Student: The target is a thermonuclease family protein from Methylotenera sp.

Target sequence: MKIHSNPILLVAFLSLLATSTAQAFTVEVRRVHDGDTIQVLSDTLPMPLANMAVRLRGIDTPELAGKCPAEKAKAKLATAYLKGLVKQGDVLTLNNPKWDKYGGRIDADVTWRDVDLAQAMIAAGYAVPYFGKGAKNDWCAP

Starting minibinder: MTIKERISEFLKRHPDRYEATRAFLKSMSEPDPDSGDDSEAAREKRAEYRGLLEYLEELRAAAQ

Here is the predicted structure of the unmutated complex.
Amino acid sequence: MKIHSNPILLVAFLSLLATSTAQAFTVEVRRVHDGDTIQVLSDTLPMPLANMAVRLRGIDTPELAGKCPAEKAKAKLATAYLKGLVKQGDVLTLNNPKWDKYGGRIDADVTWRDVDLAQAMIAAGYAVPYFGKGAKNDWCAP
Amino acid sequence: MTIKERISEFLKRHPDRYEATRAFLKSMSEPDPDSGDDSEAAREKRAEYRGLLEYLEELRAAAQ
């Protein structure tokens, strides 16, 4: 009867935990650029890496320079809403930061005081889910 | 100063930040599985972060 067959399993579990963790990064809000992009400053990196434009992963929002008056108006509302949530000096947590496909931003999962900002933007009606695949929302549609 | 020299000086002042800095550089050196971006610009940028990550790991190894 083999009662002592479990010591290897304990070691394996510890190994898996060590390999699965993405480091969370804290940053300070410098300003809200628009409904999905926040300029931040990190205290875990030297300049110029510390100065980052962070895009909220997983959403699409209307653009301030959008194609039509309706999109531009929606973008102003989205921007104002996000500015109402997070203020200069607030601390955000970034998870899983990656280089932005379209230029110079960092895509990340972003939380503020345990609030997922991407989900907050969706819940408020200022964003739709979008993960970089398929057509973007037509913010000019009626 | 070069970005490598800035990293070296930063970690001398903040040695407790080594793992966070390394994890950030590693994450940035890898593609985003959700977007699948494989453009030349994206690959070049990831390679830049990989180079910084390798430099950081060399600093740690030399200090041990």

Tutor: All structures and binding changes here are computed predictions, not laboratory measurements.

Student: The first variant combines A20F, F24E and S27Q in the binder's second helix. Ala20 touches the target's Thr44, Phe24 sits against its Phe25, Leu45, Met52, Pro97 and Ile106, and Ser27 hydrogen-bonds to its Pro97 backbone. What happens?

Tutor: Predicted affinity decreases sharply, and no reliable pose emerges. Burying a charged glutamate among hydrophobic side chains is a likely cost, though the edits aren't separated. The starting design remains our reference.

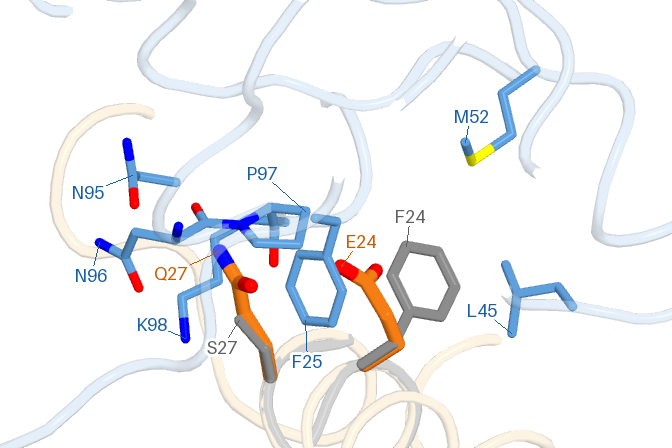
F24E and S27Q, overlaid on the earlier pose, near the target's Phe25, Leu45 and Pro97, with old side chains gray, new ones orange and target residues blue. Here and below, any dashes link polar atoms that lie close in one sampled model; the description keeps to bonds found in a majority of the models.

Student: What about R6Q, F10L and F24Y? In the first helix, Arg6 touches the target's Pro46, and Phe10 covers its Thr44, Leu45 and Pro46.

Tutor: There is a large decrease in predicted affinity, with no dependable placement. Tyrosine's hydroxyl may suit the hydrophobic site poorly, but the other edits could contribute.

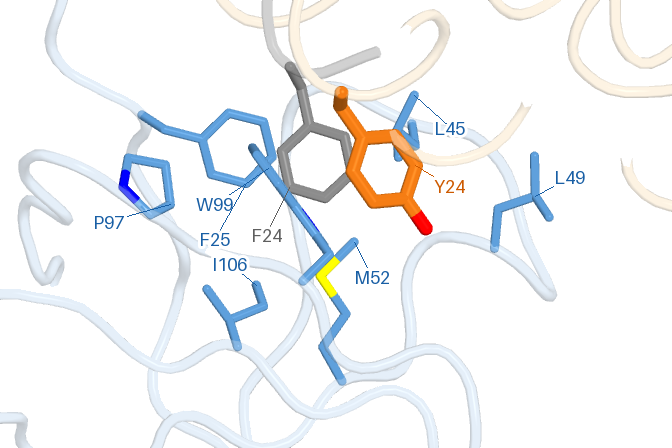
F24Y among the target's Phe25, Leu45, Met52 and Pro97.

Student: And D34N, in the binder's loop? Asp34 only grazes the target's Arg57, Phe131 and Lys133.

Tutor: Predicted affinity is essentially unchanged. Asparagine is just as peripheral, so the charge probably matters little. The reference stays.

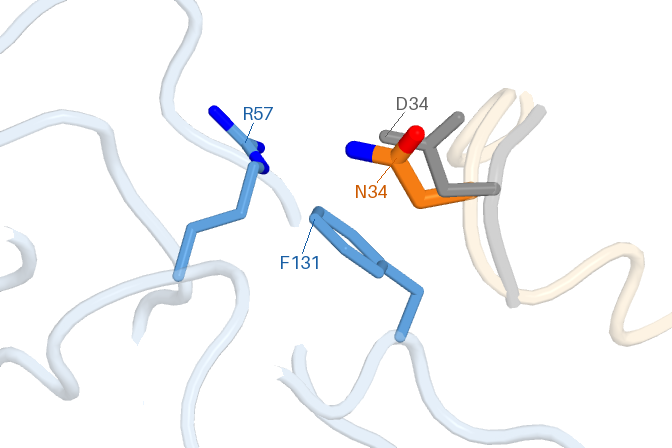
D34N beside the target's Arg57 and Phe131.

Student: Suppose F24Y is made alone, at the ring that rests on the target's Phe25, Leu45 and Met52.

Tutor: Predicted affinity decreases steeply, and the binder finds no convincing pose. One added hydroxyl is enough, presumably because it lacks room or a hydrogen-bonding partner. That could also account for the earlier variant containing F24Y.

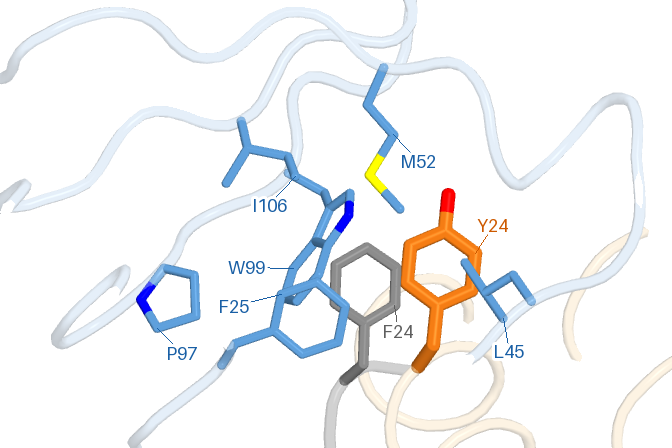
F24Y with the target's Phe25, Leu45, Met52 and Ile106.

Student: How does F10H fare? Phe10 lies over the target's Thr44, Leu45 and Pro46.

Tutor: Predicted affinity increases. Histidine still rests on the target's Leu45 and Pro46, and adds hydrogen bonds to the backbone of Asp43 and Thr44. A polar ring seems to suit this loop's mix of hydrophobic surface and exposed backbone. This becomes the reference.

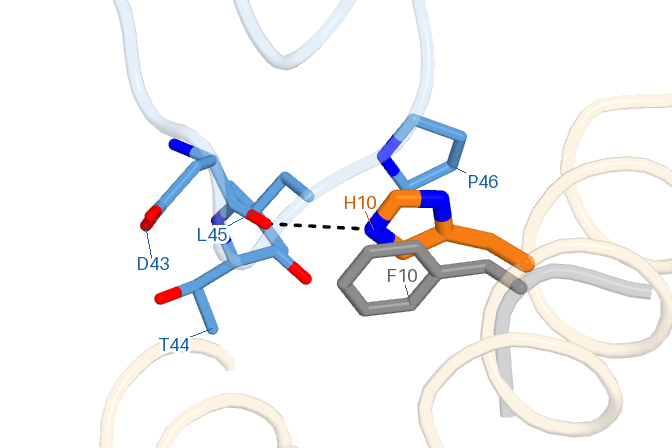
F10H against the target's Asp43, Thr44, Leu45 and Pro46.

Student: Next come A20E, S39G and A41G. Ala20 now only brushes the target's Phe25 and Thr44, while Ser39 in the loop skims its Lys101, and Ala41 in the third helix its Trp99.

Tutor: Together they increase predicted affinity, and all are carried forward. Glu20 reaches the target's Phe25 and Thr44 and hydrogen-bonds to its Thr26 backbone. Gly39 forms a backbone hydrogen bond with the target's Lys101, while Gly41 stays marginal. Longer reach and a more pliable loop may both help.

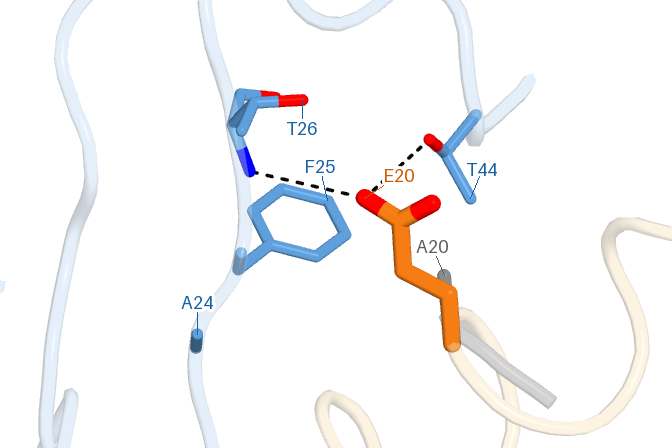
A20E near the target's Phe25, Thr26 and Thr44.

Student: What of H10S, S27I and M28Y? His10 bonds to the target's Asp43 and Thr44, Ser27 to its Pro97 and Lys98, and Met28 nestles against its Pro97, Lys98, Trp99 and Ile106.

Tutor: Predicted affinity decreases greatly, leaving no trustworthy pose. Isoleucine has no side-chain hydrogen bond to offer, and tyrosine may be too bulky for methionine's place, but no single edit can be blamed.

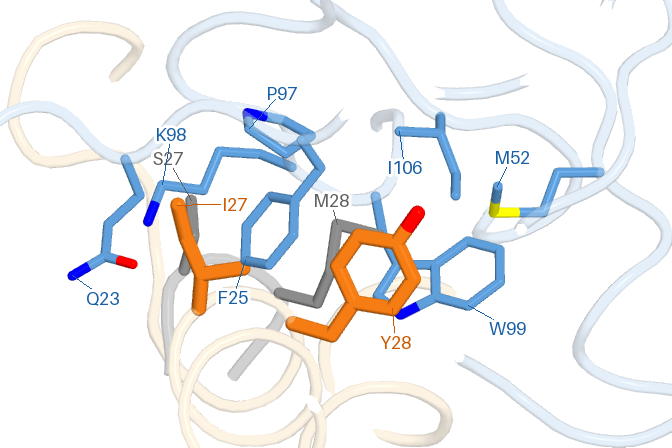
M28Y and S27I near the target's Pro97, Lys98, Trp99 and Ile106.

Student: Then I3Y, F24R and M28Q? Ile3 touches the target's Pro48 and Leu49, while Phe24 and Met28 cover the patch around its Pro97.

Tutor: The result is a large decrease in predicted affinity, without a settled pose. Charged and polar groups probably pay heavily for shedding water on that hydrophobic patch.

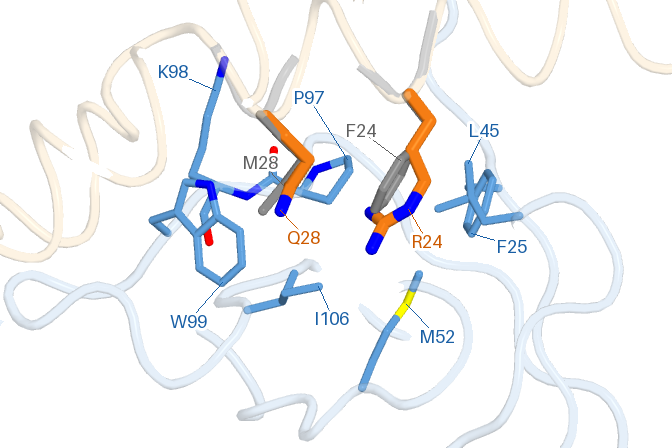
F24R and M28Q, overlaid on the earlier pose, near the target's Phe25, Met52, Pro97 and Trp99.

Student: Consider H10K, S27N and E30G. His10 and Ser27 hydrogen-bond to the target's backbone, and Glu30 in the loop forms a salt bridge with its Lys98.

Tutor: Predicted affinity holds about level, so the reference stands. Lys10 lies along the target's Asp43 to Pro46, Asn27 keeps a backbone bond to its Lys98, and the salt bridge disappears. The binder's Arg6 and Arg17 gain hydrogen bonds, which may offset the losses.

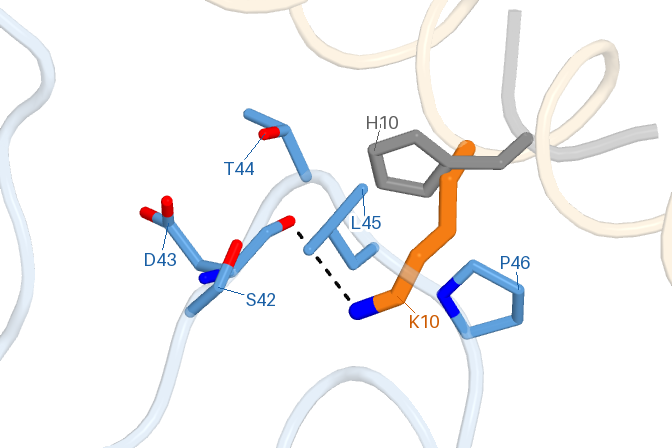
H10K along the target's Asp43, Thr44, Leu45 and Pro46.

Student: And H10Q alone, replacing the ring that bonds to the target's Asp43 and Thr44 backbone?

Tutor: There is no real change in predicted affinity. Glutamine keeps the bond to the target's Asp43 and the contact with Thr44, so its amide can apparently stand in for the ring. We keep histidine.

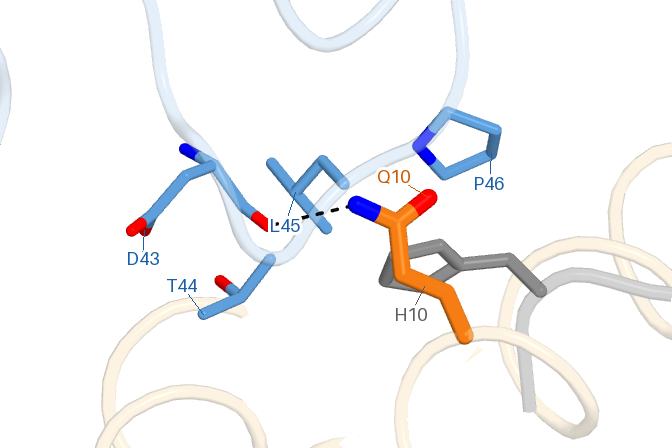
H10Q beside the target's Asp43 and Thr44.

Student: What if we revert with H10F, E20A and G39S? The current residues hydrogen-bond to the target's backbone at Asp43 and Thr44, at Thr26, and at Lys101, respectively.

Tutor: Predicted affinity decreases. Phe10 still covers the target's Thr44 to Pro46, but those hydrogen bonds are gone, and Ala20 and Ser39 hardly reach the target. That supports the value of these polar contacts as a group.

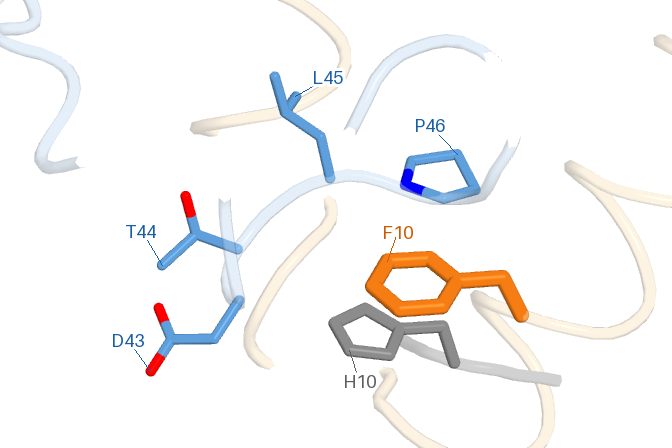
H10F over the target's Thr44, Leu45 and Pro46.

Student: What about D38S? Asp38, in the binder's loop, has no lasting contact with the target.

Tutor: Predicted affinity stays much the same. Serine merely skims the target's Lys101, so this position seems to contribute little. The edit isn't kept.

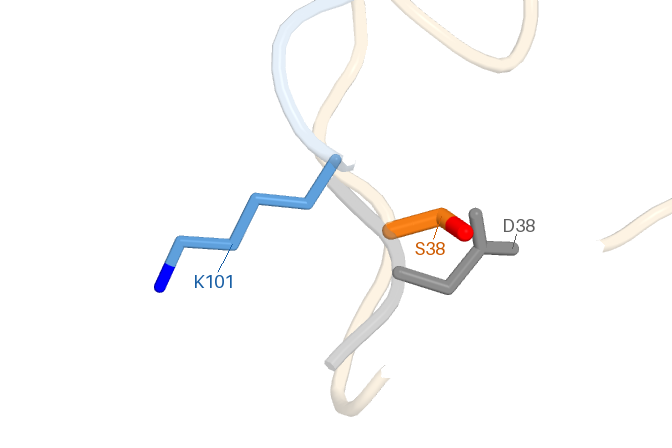
D38S near the target's Lys101.

Student: Now R17K, D37Y and K45I. Arg17 in the second helix pairs with the target's Asp43, Asp37 in the loop pairs with its Lys101, and Lys45 in the third helix leans on its Trp99 and Gly103.

Tutor: Predicted affinity decreases markedly. Lys17 preserves its salt bridge, but Tyr37 touches the target's Lys101 without a charge pair, and Ile45 keeps only the target's Trp99. The binder's Met28, Gly39 and Ala42 also lose backbone hydrogen bonds, suggesting a looser hold on the target's Trp99 to Gly103 loop.

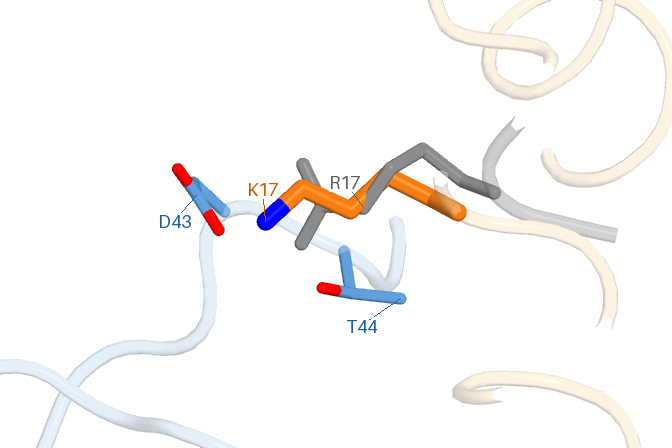
R17K beside the target's Asp43 and Thr44.

Student: How about I3T, F24M and D38N? Ile3 touches the target's Pro48 and Leu49, Phe24 occupies the site by its Phe25 and Met52, and Asp38 has no steady partner.

Tutor: Predicted affinity barely moves, and the reference is retained. Thr3 keeps the target's Leu49, Asn38 stays free, and Met24 rests on the target's Phe25, Thr44 and Leu45. Unlike glutamate, tyrosine and arginine, methionine brings no strongly polar group, which probably explains the tolerance.

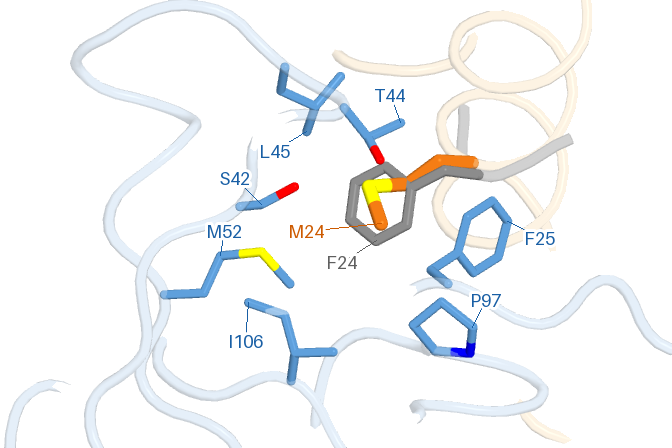
F24M among the target's Phe25, Thr44 and Leu45.

Student: And I3T with D34S and Y49M? Ile3 again starts on the target's Pro48 and Leu49, Asp34 grazes its Phe131, and Tyr49 in the third helix touches its Leu49 and Trp99.

Tutor: This combination increases predicted affinity and becomes the reference. Thr3 touches the target's Pro48, Ser34 remains peripheral, and Met49 keeps the target's Trp99. The binder's Phe24 now reaches the target's Leu49, and its Thr21 the target's Pro46. Slimmer side chains may let the second helix settle closer, though the credit can't be assigned.

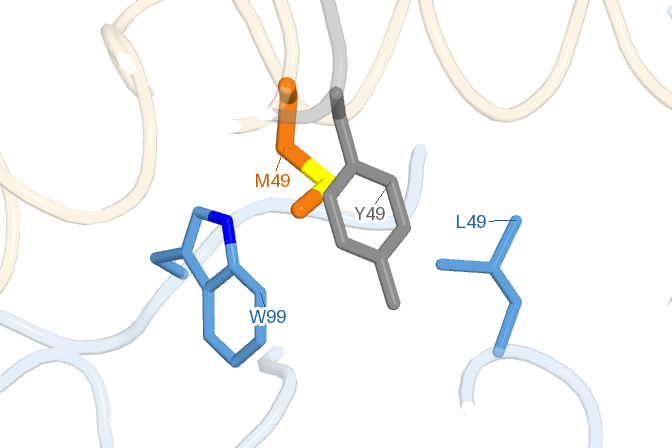
Y49M near the target's Leu49 and Trp99.

Student: What do R6K, R17K and D37N do? Arg6 now skims the target's Pro46 to Pro48, Arg17 rests on its Thr44, and Asp37 pairs with its Lys101.

Tutor: They decrease predicted affinity. Lys6 meets the target's Pro46 and Lys17 pairs with its Asp43, but Asn37 nearly leaves its Lys101. That lost salt bridge is a plausible cause, although R17K also featured in an earlier decrease.

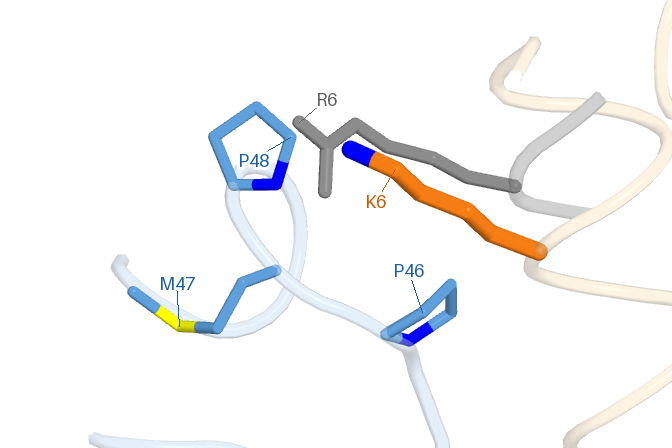
R6K beside the target's Pro46, Met47 and Pro48.

Student: Take E20Y, T21D and D32A. Glu20 touches the target's Phe25 and Leu45 and bonds to its Thr44, and Thr21 touches its Pro46. Asp32, in the loop, pairs with the target's Arg57 but lies near its negatively charged Asp107.

Tutor: Predicted affinity decreases here. Tyr20 keeps the packing and bonds to the target's Thr26 backbone, Asp21 stays on its Pro46, and Ala32 loses the salt bridge. That loss, or a charge placed against proline, may outweigh any relief from repulsion.

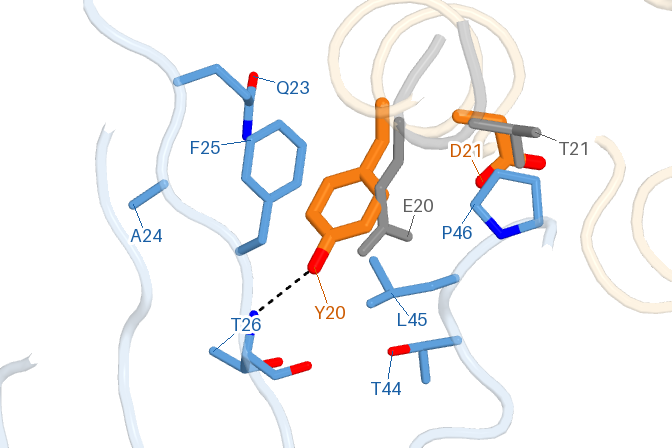
E20Y and T21D near the target's Phe25, Thr26, Thr44 and Pro46.

Student: What about P31M, D37N and A42I? Pro31 in the loop brushes the target's Lys98. Asp37 pairs with its Lys101, and Ala42 in the third helix meets that same lysine backbone to backbone.

Tutor: Predicted affinity decreases by a wide margin. Met31 stays marginal and Asn37 loses steady contact. Ile42 touches the target's Lys101 and Tyr102 but gives up the backbone hydrogen bond, perhaps because its branched side chain holds the chains apart.

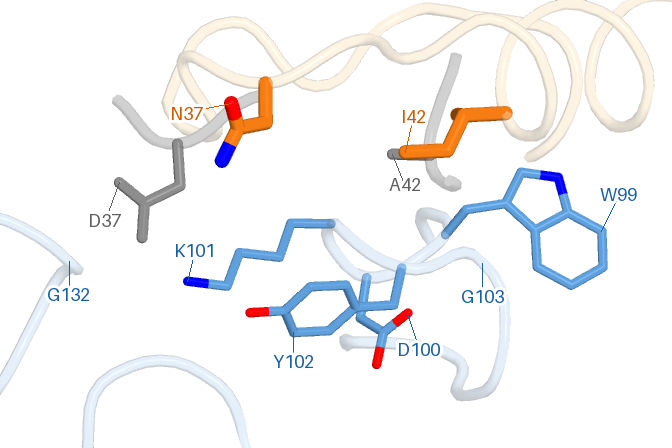
A42I and D37N near the target's Trp99, Lys101 and Tyr102.

Student: Which design comes out best overall?

Tutor: The one carrying I3T, F10H, A20E, D34S, S39G, A41G and Y49M. Its predicted affinity is far above the starting design's, and its modelled interface is confident.

Final sequence: MTTKERISEHLKRHPDRYEETRAFLKSMSEPDPSSGDDGEGAREKRAEMRGLLEYLEELRAAAQ

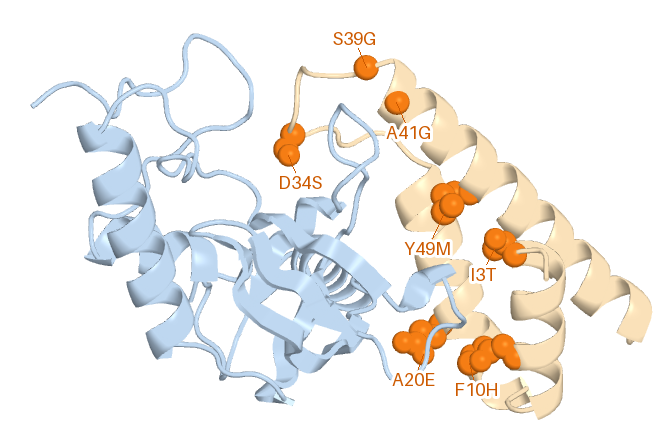
The final complex, with the target pale blue, the binder pale orange and side chains that differ from the start as orange spheres.

Student: So what does this target want from a binder?

Tutor: The predictions favor a hydrophobic center. Binder position 24 needs a nonpolar side chain against the target's Phe25, Leu45, Met52 and Pro97: phenylalanine, or possibly methionine. Beside it, the binder's Met28 covers the target's Trp99 and Ile106, and its Ser27 bonds to the backbone nearby.

At the edge formed by the target's Asp43 to Pro46, they favor side chains that can both pack and hydrogen-bond: histidine or glutamine at binder position 10, and probably glutamate at 20.

Around the target's Lys101, they favor aspartate at binder position 37 and small residues at 39 and 42, where the backbones meet. The binder's Asp32 supplies another salt bridge, to the target's Arg57. These preferences are less certain, since they come from combined edits. Binder positions 34 and 38 look permissive.

The things to avoid are a charge or even a hydroxyl at binder position 24, and probably added bulk at 28 or 42 and loss of the negative charge at 37.